# Reshaping a helical minibinder against ribosomal protein uL6

The starting design was a 75-residue, three-helix minibinder that lay across a largely helical face of large ribosomal subunit protein uL6 from Rubrobacter xylanophilus.

Target sequence: MSRIGRAPVEVPGGVSVEISARSVKVRGPKGELTVPVGRGVSVREEDGKLLVERSSDAPQHRAMHGLTRSLLHNAVVGVTDGFAKTLQISGVGYRAQLQGQNVVLQVGYSHPVTVQPREGIQLEVPNPTTIVVRGIDKQQVGQMAAEIRRVRPPEPYKGKGIRYEGEQVRRKVGKAG

Starting design: ESPAARRARRLARELRRRLRALAEVLRIDPEVQQRIYEHIDAVEELARQGAAGLGNLEEQQESLEMIFAYFDRLR

Predicted complex (target, then binder):
């Protein structure tokens, strides 16, 4: 059994890492992120790759190894390319508009809903039915997208509301009939 | 059931509760969330089989506390 386990995390040019016992700081063109390293795993840099090693093949160490590798991969991608999540709005009269850094949603309530970006997040409205959430922290991007969707989730009959791009809207057949 | 197995089941239940509570306020990346559940399951399974010592449980609790703290900063 290899102590390194799965494939190494590639470290592209322009990315640097500072490895400590319980954390890895990842710095790239778009910013900096810090990733926790659990007990039972360690991280080292070799030949432009981050190698995650585990203390043993015990199930808990294998699980922590996979988790740590996933977090490191997300950090490297985030500080180089960034992450984006796209939302689509369905429904007559439903729309989004950018106001400064905020997004104002008109999605069927008696009042508009203003959404402020989380720290490190940029919101875009390329057209009135599309919202793009950008940032370097995959968790923050996903969180911001989820908060926006939660304002008016897609309803099960006509699919009106805010959904992720490509999301299958589940239908309640009995209610449709 | 041994005291260690009972302690591990209690720990696993607490960790799942905390993960669910985080998931109510945070959208954790599904792949990462799955790996956290797999870790909790591995801890519980080893204890159920009588393989886990108290040191292993403390090590796993410390690791997951650090991971939970990492996500808590995003709230």
């Amino acid at each position: 059994m290899s102590r390194i386990g799965r494939a190494p995390v590639e470290v592209p040019g322009g990315v640097s890492v500072e490895i400590s016992a319980r954390s890895v700081k990842v710095r790239g063109p778009k910013g900096e992120l810090t990733v926790p390293v659990g007990r039972g795993v360690s991280v080292r840099e070799e030949d432009g790759k981050l190698l995650v090693e585990r203390s043993s093949d015990a199930p808990q160490h294998r699980a922590m190894h996979g988790l740590t590798r996933s977090l490191l991969h997300n950090a490297v991608v985030g500080v180089t390319d960034g992450f984006a999540k796209t939302l689509q709005i369905s429904g007559v009269g439903y729309r989004a508009q950018l106001q400064g850094q905020n997004v104002v949603l008109q999605v069927g309530y008696s009042h508009p809903v203003t959404v402020q970006p989380r720290e490190g997040i940029q919101l875009e409205v390329p057209n009135p039915t599309t919202i793009v959430v950008r940032g370097i922290d995959k968790q923050q991007v996903g969180q911001m997208a989820a908060e926006i969707r939660r304002v008016r989730p897609p309803e099960p009959y006509k699919g009106k509301g805010i959904r992720y791009e490509g999301e299958q809207v589940r239908r309640k057949v009995g209610k449709a009939g | 059931e041994s005291p260690a197995a009972r302690r591990a089941r209690r720990l696993a239940r607490e960790l799942r509760r905390r993960l669910r509570a985080l998931a109510e306020v945070l959208r954790i990346d599904p792949e990462v969330q799955q790996r956290i559940y797999e870790h909790i399951d591995a801890v519980e399974e080893l204890a159920r089989q009588g393989a886990a010592g108290l040191g292993n449980l403390e090590e796993q609790q410390e690791s997951l506390e650090m991971i939970f703290a990492y996500f808590d900063r995003l709230r």

The binder's second helix ran along the target from Pro59 to Leu71, and its third reached from target Arg39 past Pro36 to Asp137. The loop after its first helix sat against target Lys138, Gln139 and Gln143. All structures and outcomes here were computed, and none was tested experimentally.

## 1. Isoleucine 67 to arginine

Binder Ile67, on the third helix, rested against target Pro36 and Leu67. The predicted consequence of arginine was greatly weakened binding. No reliable pose emerged, probably because a charge was hard to bury in this hydrophobic patch.

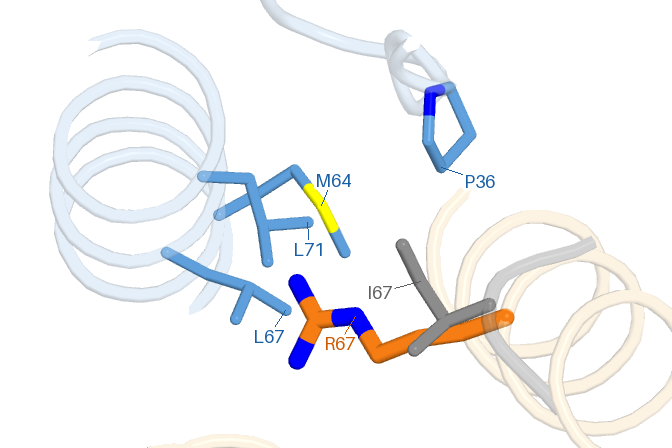
Isoleucine 67 (gray) to arginine (orange), overlaid on the earlier pose, with target Pro36, Met64, Leu67 and Leu71 in blue. Each close-up shows one of several predicted models, with close polar atoms joined by dashes; some don't hold up in repeat predictions, and the text doesn't count them.

## 2. Aspartate 29 to glutamate, isoleucine 36 to tryptophan, glutamate 59 to arginine, serine 63 to methionine

Binder Asp29 bonded to target Asn74, Lys138 and Gln139, and Ile36 touched target Leu67. Glu59 and Ser63 hydrogen-bonded to target His61 and the Arg39 backbone, respectively. For this variant, predicted affinity declined sharply. The binder could not be placed with confidence; added bulk and a reversed charge may both have contributed.

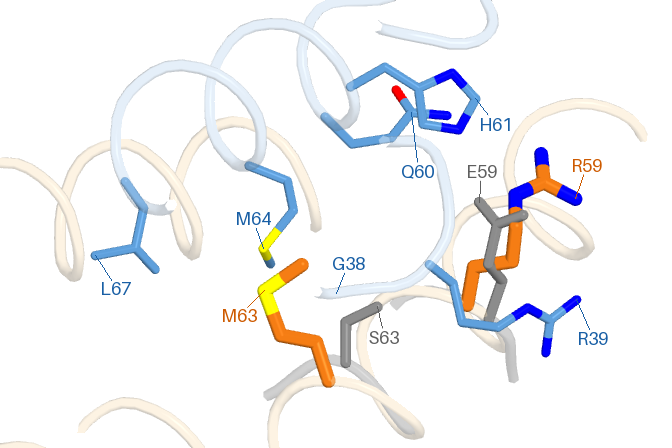
Serine 63 to methionine and glutamate 59 to arginine, overlaid on the earlier pose near target Arg39, His61 and Met64.

## 3. Glutamate 24 to aspartate, glutamate 62 to lysine, methionine 66 to leucine, phenylalanine 71 to tyrosine

Binder Glu24 grazed target Arg150, Glu62 formed a salt bridge with target Arg39, and Met66 and Phe71 touched target Arg22 and Gln139, respectively. What these mutations did, basically, was leave predicted binding as it was. Asp24 made no steady contact, while the others kept their partners. Lys62 simply lay against Arg39, suggesting that the salt bridge was dispensable. The starting design remained the running best.

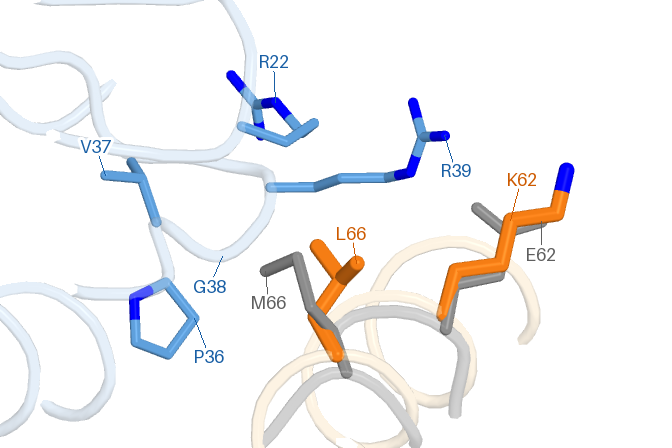
Methionine 66 to leucine and glutamate 62 to lysine, with target Arg22, Pro36 and Arg39.

## 4. Arginine 35 to lysine

Binder Arg35, on the second helix, lay over target Gly66 and Leu67 and hydrogen-bonded to Ser70. With lysine, modelled binding got neither stronger nor weaker, and the mutation was not kept. Lysine covered the same residues without the hydrogen bond, so packing probably mattered more.

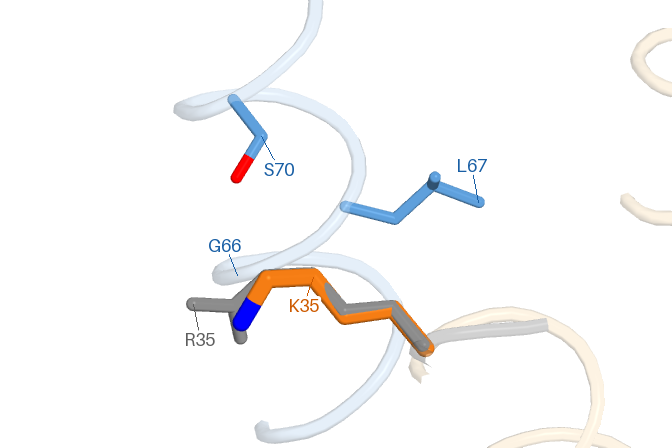
Arginine 35 to lysine, with target Gly66, Leu67 and Ser70.

## 5. Valine 25 to proline, aspartate 29 to arginine, alanine 42 to valine, glutamate 59 to lysine

The binder's Val25 backbone bonded to target Gln143, and Asp29 paired with target Lys138. Ala42 touched target Pro59 and Gln60, and Glu59 met target Arg39 and His61. Here the mutations lowered predicted binding drastically, leaving no dependable pose. Proline may have disturbed the first helix, and both charge reversals risked repulsion from basic target residues.

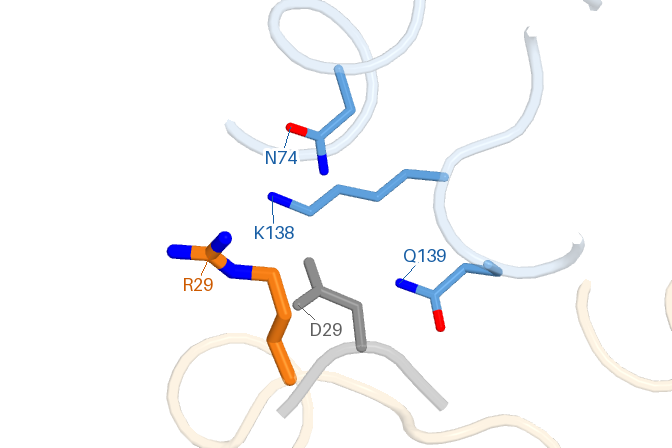
Aspartate 29 to arginine, with target Asn74, Lys138 and Gln139.

## 6. Aspartate 29 to serine

From the binder's loop, Asp29 made a salt bridge to target Lys138 and hydrogen bonds to Asn74 and, through its backbone, Gln139. The change to serine decreased the binder's predicted affinity. Ser29 only brushed Gln139, and apparently a short, neutral side chain could not sustain that polar network.

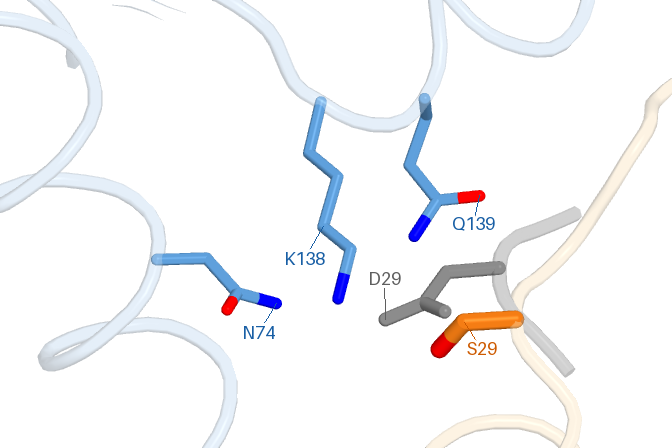
Aspartate 29 to serine, with target Asn74, Lys138 and Gln139.

## 7. Arginine 73 to tyrosine

Binder Arg73, late in the third helix, formed a salt bridge with target Asp137. The computed consequence was much weaker binding. Tyrosine settled against target Leu71 instead, and binder Ile67 and Phe71 lost touch with target Pro36 and Gln139. The charge pair had probably held this end of the helix in place.

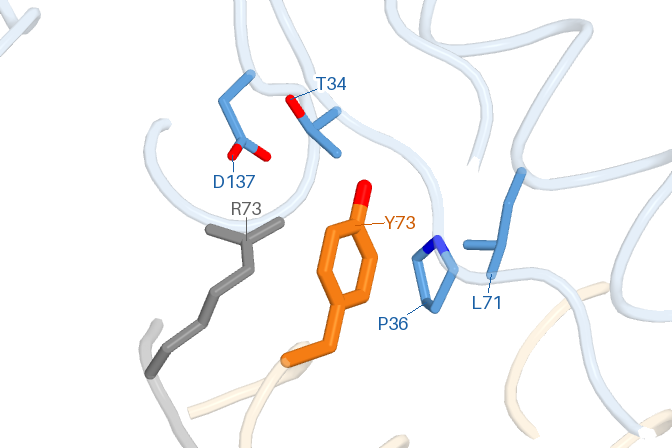
Arginine 73 to tyrosine, with the old binder overlaid on the new pose near target Leu71 and Asp137.

## 8. Glutamate 24 to serine, alanine 42 to serine, glutamine 60 to arginine, tyrosine 70 to threonine

Binder Glu24 skimmed target Arg150, Ala42 and Gln60 both touched the target's own Gln60, and Tyr70 lay on target Pro36. For this variant, computed affinity declined steeply, and no convincing pose was found. Losing the ring against proline may have hurt, though no single mutation could be blamed.

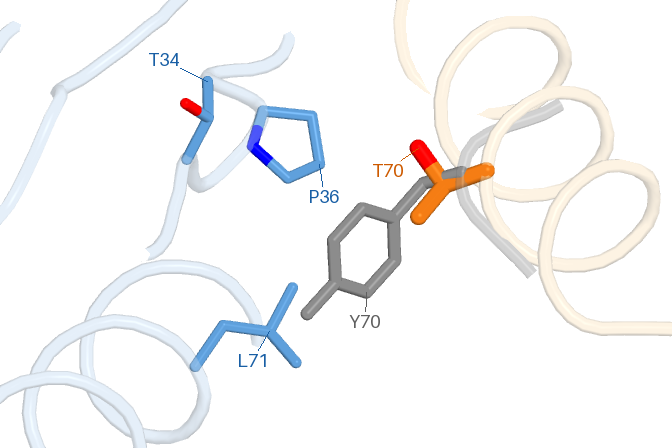
Tyrosine 70 to threonine, overlaid on the earlier pose near target Thr34, Pro36 and Leu71.

## 9. Aspartate 29 to glutamate, glutamate 31 to isoleucine, alanine 42 to glycine, glutamine 60 to lysine

Binder Asp29 held target Asn74 and Lys138, Glu31 grazed target Ser70, and Ala42 and Gln60 met target Gln60. What this set did was greatly reduce predicted binding. The pose was uncertain, but glutamate may have overreached aspartate's partners, and glycine may have loosened the second helix.

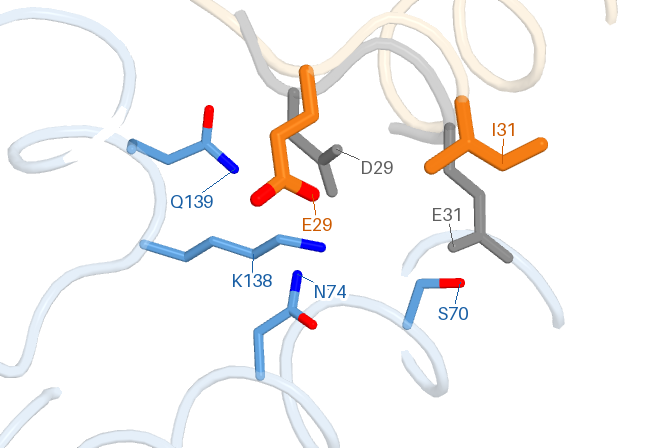
Aspartate 29 to glutamate and glutamate 31 to isoleucine, overlaid on the earlier pose near target Ser70, Asn74 and Lys138.

## 10. Arginine 27 to glutamine, leucine 46 to alanine, glutamate 59 to arginine, arginine 75 to isoleucine

Binder Arg27 contacted target Gly142, Gln143 and Ala146, and Glu59 met target Arg39 and His61. Leu46 and Arg75 just reached target Gln60 and Arg118, respectively. The expected effect was that binding got far weaker. The binder took a different pose, with Gln27 against target Lys138, Ile75 grazing Gln139, and Ala46 and Arg59 lacking steady partners. Repulsion between Arg59 and target Arg39 was one plausible cause.

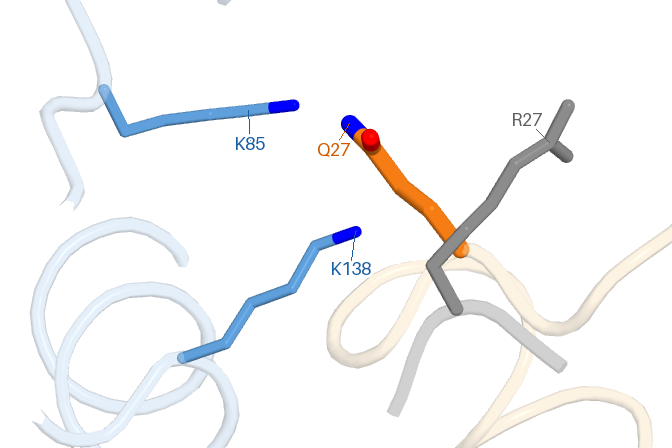
Arginine 27 to glutamine, with the old binder overlaid on the new pose near target Lys85 and Lys138.

## 11. Arginine 27 to phenylalanine, glutamate 59 to leucine, glutamate 62 to glutamine, tyrosine 70 to leucine

Binder Arg27 lay on target Gly142 and Ala146, both glutamates met target Arg39, and Tyr70 covered target Pro36. Here the mutations lowered modelled binding. Leu70 still touched Pro36, but Phe27 missed Ala146, Gln62 scarcely reached Arg39, and Leu59 lacked the hydrogen bond to target His61. Since position 62 had tolerated lysine, the other changes seemed likelier causes.

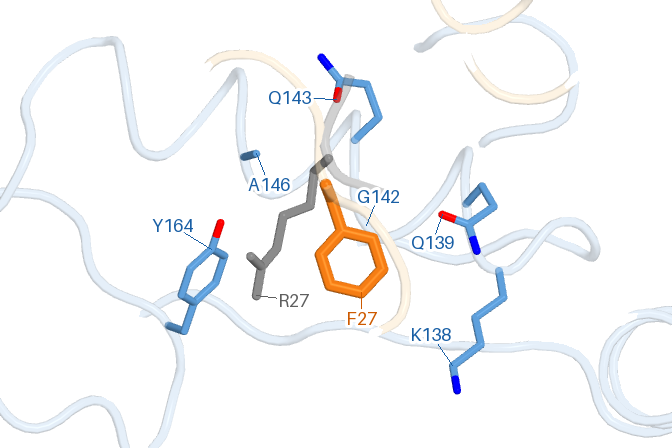
Arginine 27 to phenylalanine, with target Gly142, Gln143 and Ala146.

## 12. Glutamate 62 to arginine

Binder Glu62, on the third helix, paired with target Arg39. Reversing its charge did not appreciably alter predicted affinity, and the mutation was not kept. Arg62 lay against Arg39 despite their like charges, again suggesting that this salt bridge contributed little.

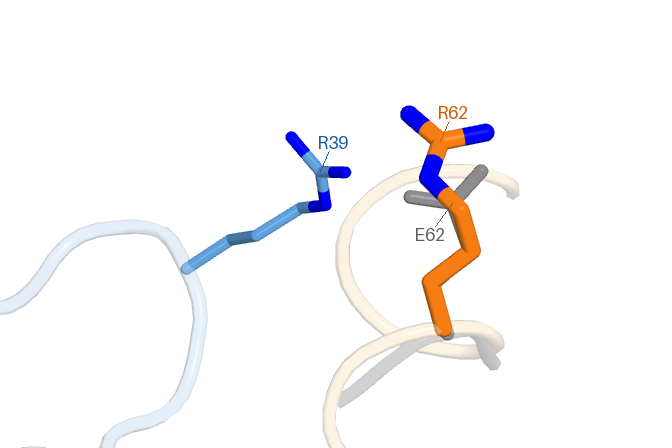
Glutamate 62 to arginine, with target Arg39.

## 13. Serine 63 to methionine

Next along that helix, binder Ser63 hydrogen-bonded to the backbone of target Arg39. The modelled consequence of methionine was weakened binding. It traded that bond for packing against target Pro36, Val37, Gly38 and Met64, while the second helix lost contacts with target Pro59 and Gln60. The extra bulk may have unsettled the neighbouring helix.

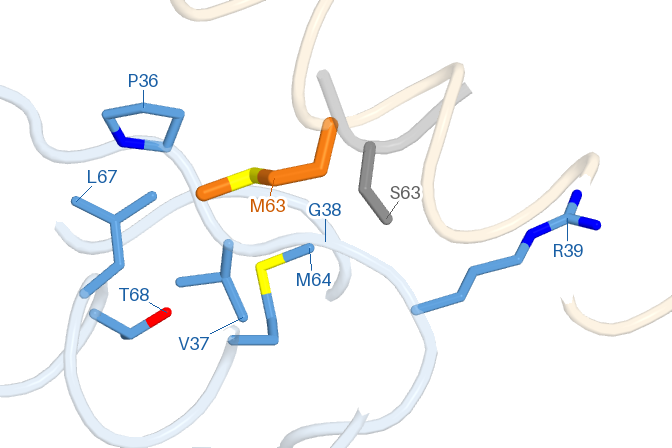
Serine 63 to methionine, with target Pro36, Val37, Gly38, Arg39 and Met64.

## 14. Isoleucine 28 to phenylalanine

Binder Ile28, in the loop, made only glancing contact with target Gln139. For the phenylalanine variant, predicted affinity improved greatly, and it became the running best. The ring lay across target Gln139, Gly142 and Gln143, probably filling the hollow that glycine leaves on a helix surface. That apparently outweighed the loss of nearby backbone hydrogen bonds.

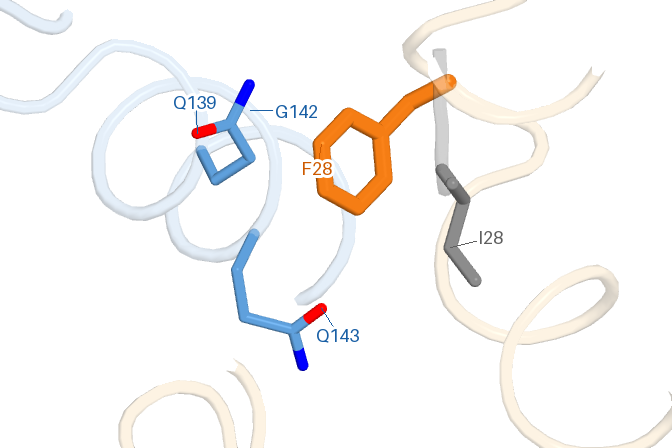
Isoleucine 28 to phenylalanine, with the old binder overlaid on the new pose near target Gln139, Gly142 and Gln143.

## 15. Glutamate 59 to tryptophan

In the new running best, binder Glu59 leaned on target Arg39. What tryptophan did was reduce predicted binding severely. The pose shifted, putting Trp59 against target Phe83 and Lys138 and taking Phe28 off target Gln143. The large ring probably fitted poorly at the original site.

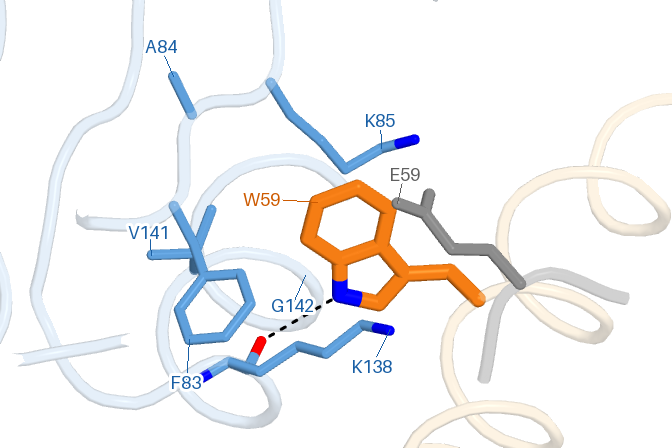
Glutamate 59 to tryptophan, with the old binder overlaid on the new pose near target Phe83 and Lys138.

## 16. Valine 25 to phenylalanine, glutamine 60 to phenylalanine, leucine 64 to asparagine, leucine 74 to isoleucine

Binder Val25 and Leu64 brushed target Gln143 and Met64, respectively. Gln60 touched target Gln60, and Leu74 met target Arg118, Gln139, Gln140 and Gln143. The expected effect was that binding got stronger, and all four mutations joined the running best. Phe25 packed against Gln143, and Phe60 spread over target Gln60, Ala63 and Met64. Asn64 stayed marginal, and Ile74 kept its contacts except Gln143. The rings plausibly helped, as may a new salt bridge from binder Glu31 to target Lys138, but no mutation was tested alone.

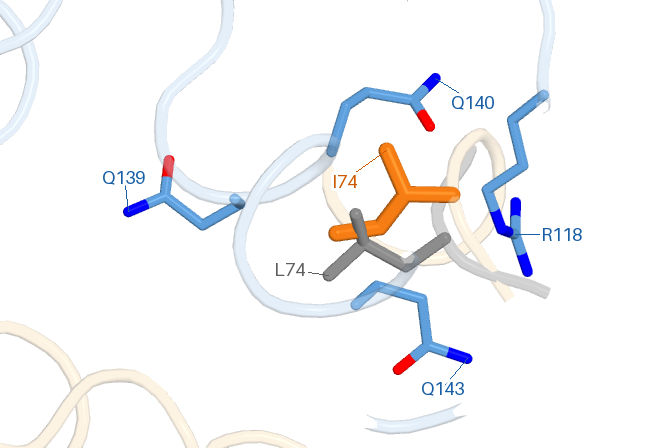
Leucine 74 to isoleucine, with target Arg118, Gln139, Gln140 and Gln143.

## 17. Methionine 66 to valine

Binder Met66 reached from the third helix to target Arg22. Here valine kept predicted binding steady and was not carried forward. It lost Arg22 and merely grazed target Pro36, so the methionine contact probably counted for little.

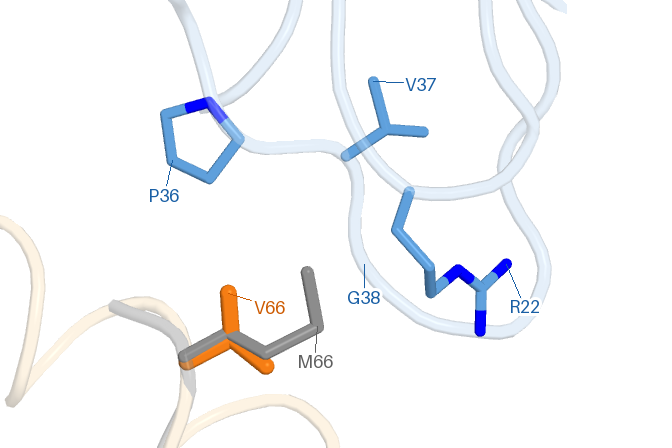
Methionine 66 to valine, with target Arg22 and Pro36.

## 18. Phenylalanine 25 to tryptophan

Binder Phe25, on the first helix, rested on target Gln143. The change to tryptophan did not noticeably alter computed affinity, so phenylalanine stayed. Trp25 kept the packing and added a hydrogen bond to Gln143, which perhaps only replaced one to water.

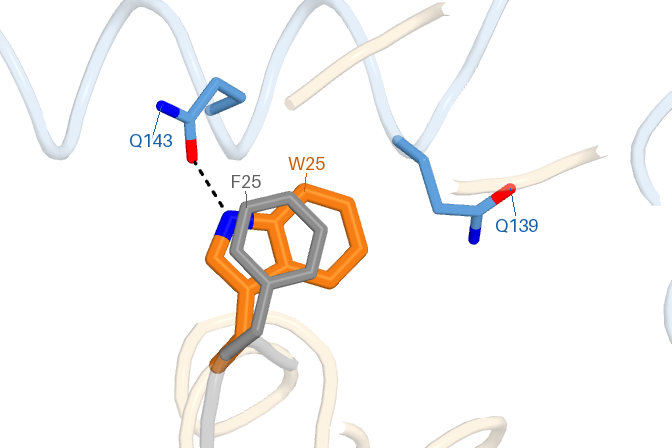
Phenylalanine 25 to tryptophan, with target Gln139 and Gln143.

## What this target wants from a binder

The best design was variant 16, predicted to bind far better than the start. It carried Phe28 from variant 14, together with Phe25, Phe60, Asn64 and Ile74.

Final design: ESPAARRARRLARELRRRLRALAEFLRFDPEVQQRIYEHIDAVEELARQGAAGLGNLEEFQESNEMIFAYFDRIR

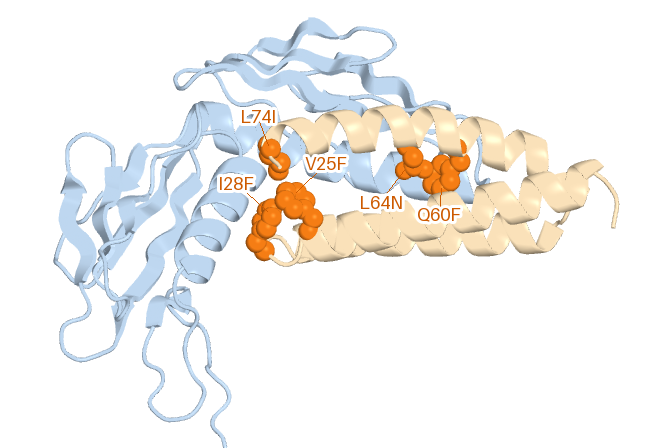
The final complex, with the target pale blue, the binder pale orange and the side chains that differ from the start as orange spheres.

Most clearly, the predictions favored phenylalanine at binder position 28, lying over target Gly142 between Gln139 and Gln143. Aromatic rings at 25 and 60 were favored only as part of a group. Around them, the predictions preferred aspartate at 29 for target Lys138, arginine at 73 for target Asp137, a small hydrogen-bonding residue at 63 for the target's Arg39 backbone, and a hydrophobic residue at 67 against target Leu67. Every variant that replaced binder Glu59 fared worse, though only tryptophan was tried alone.

Binder positions 35, 62 and 66 tolerated the substitutions seen in the neutral variants, so not every modelled bond or contact needed preserving. Overall, the predictions favored adding packing where the binder had only brushed the target, while avoiding charge at 67, bulk at 59 and 63, and loss of the charge pairs at 29 and 73.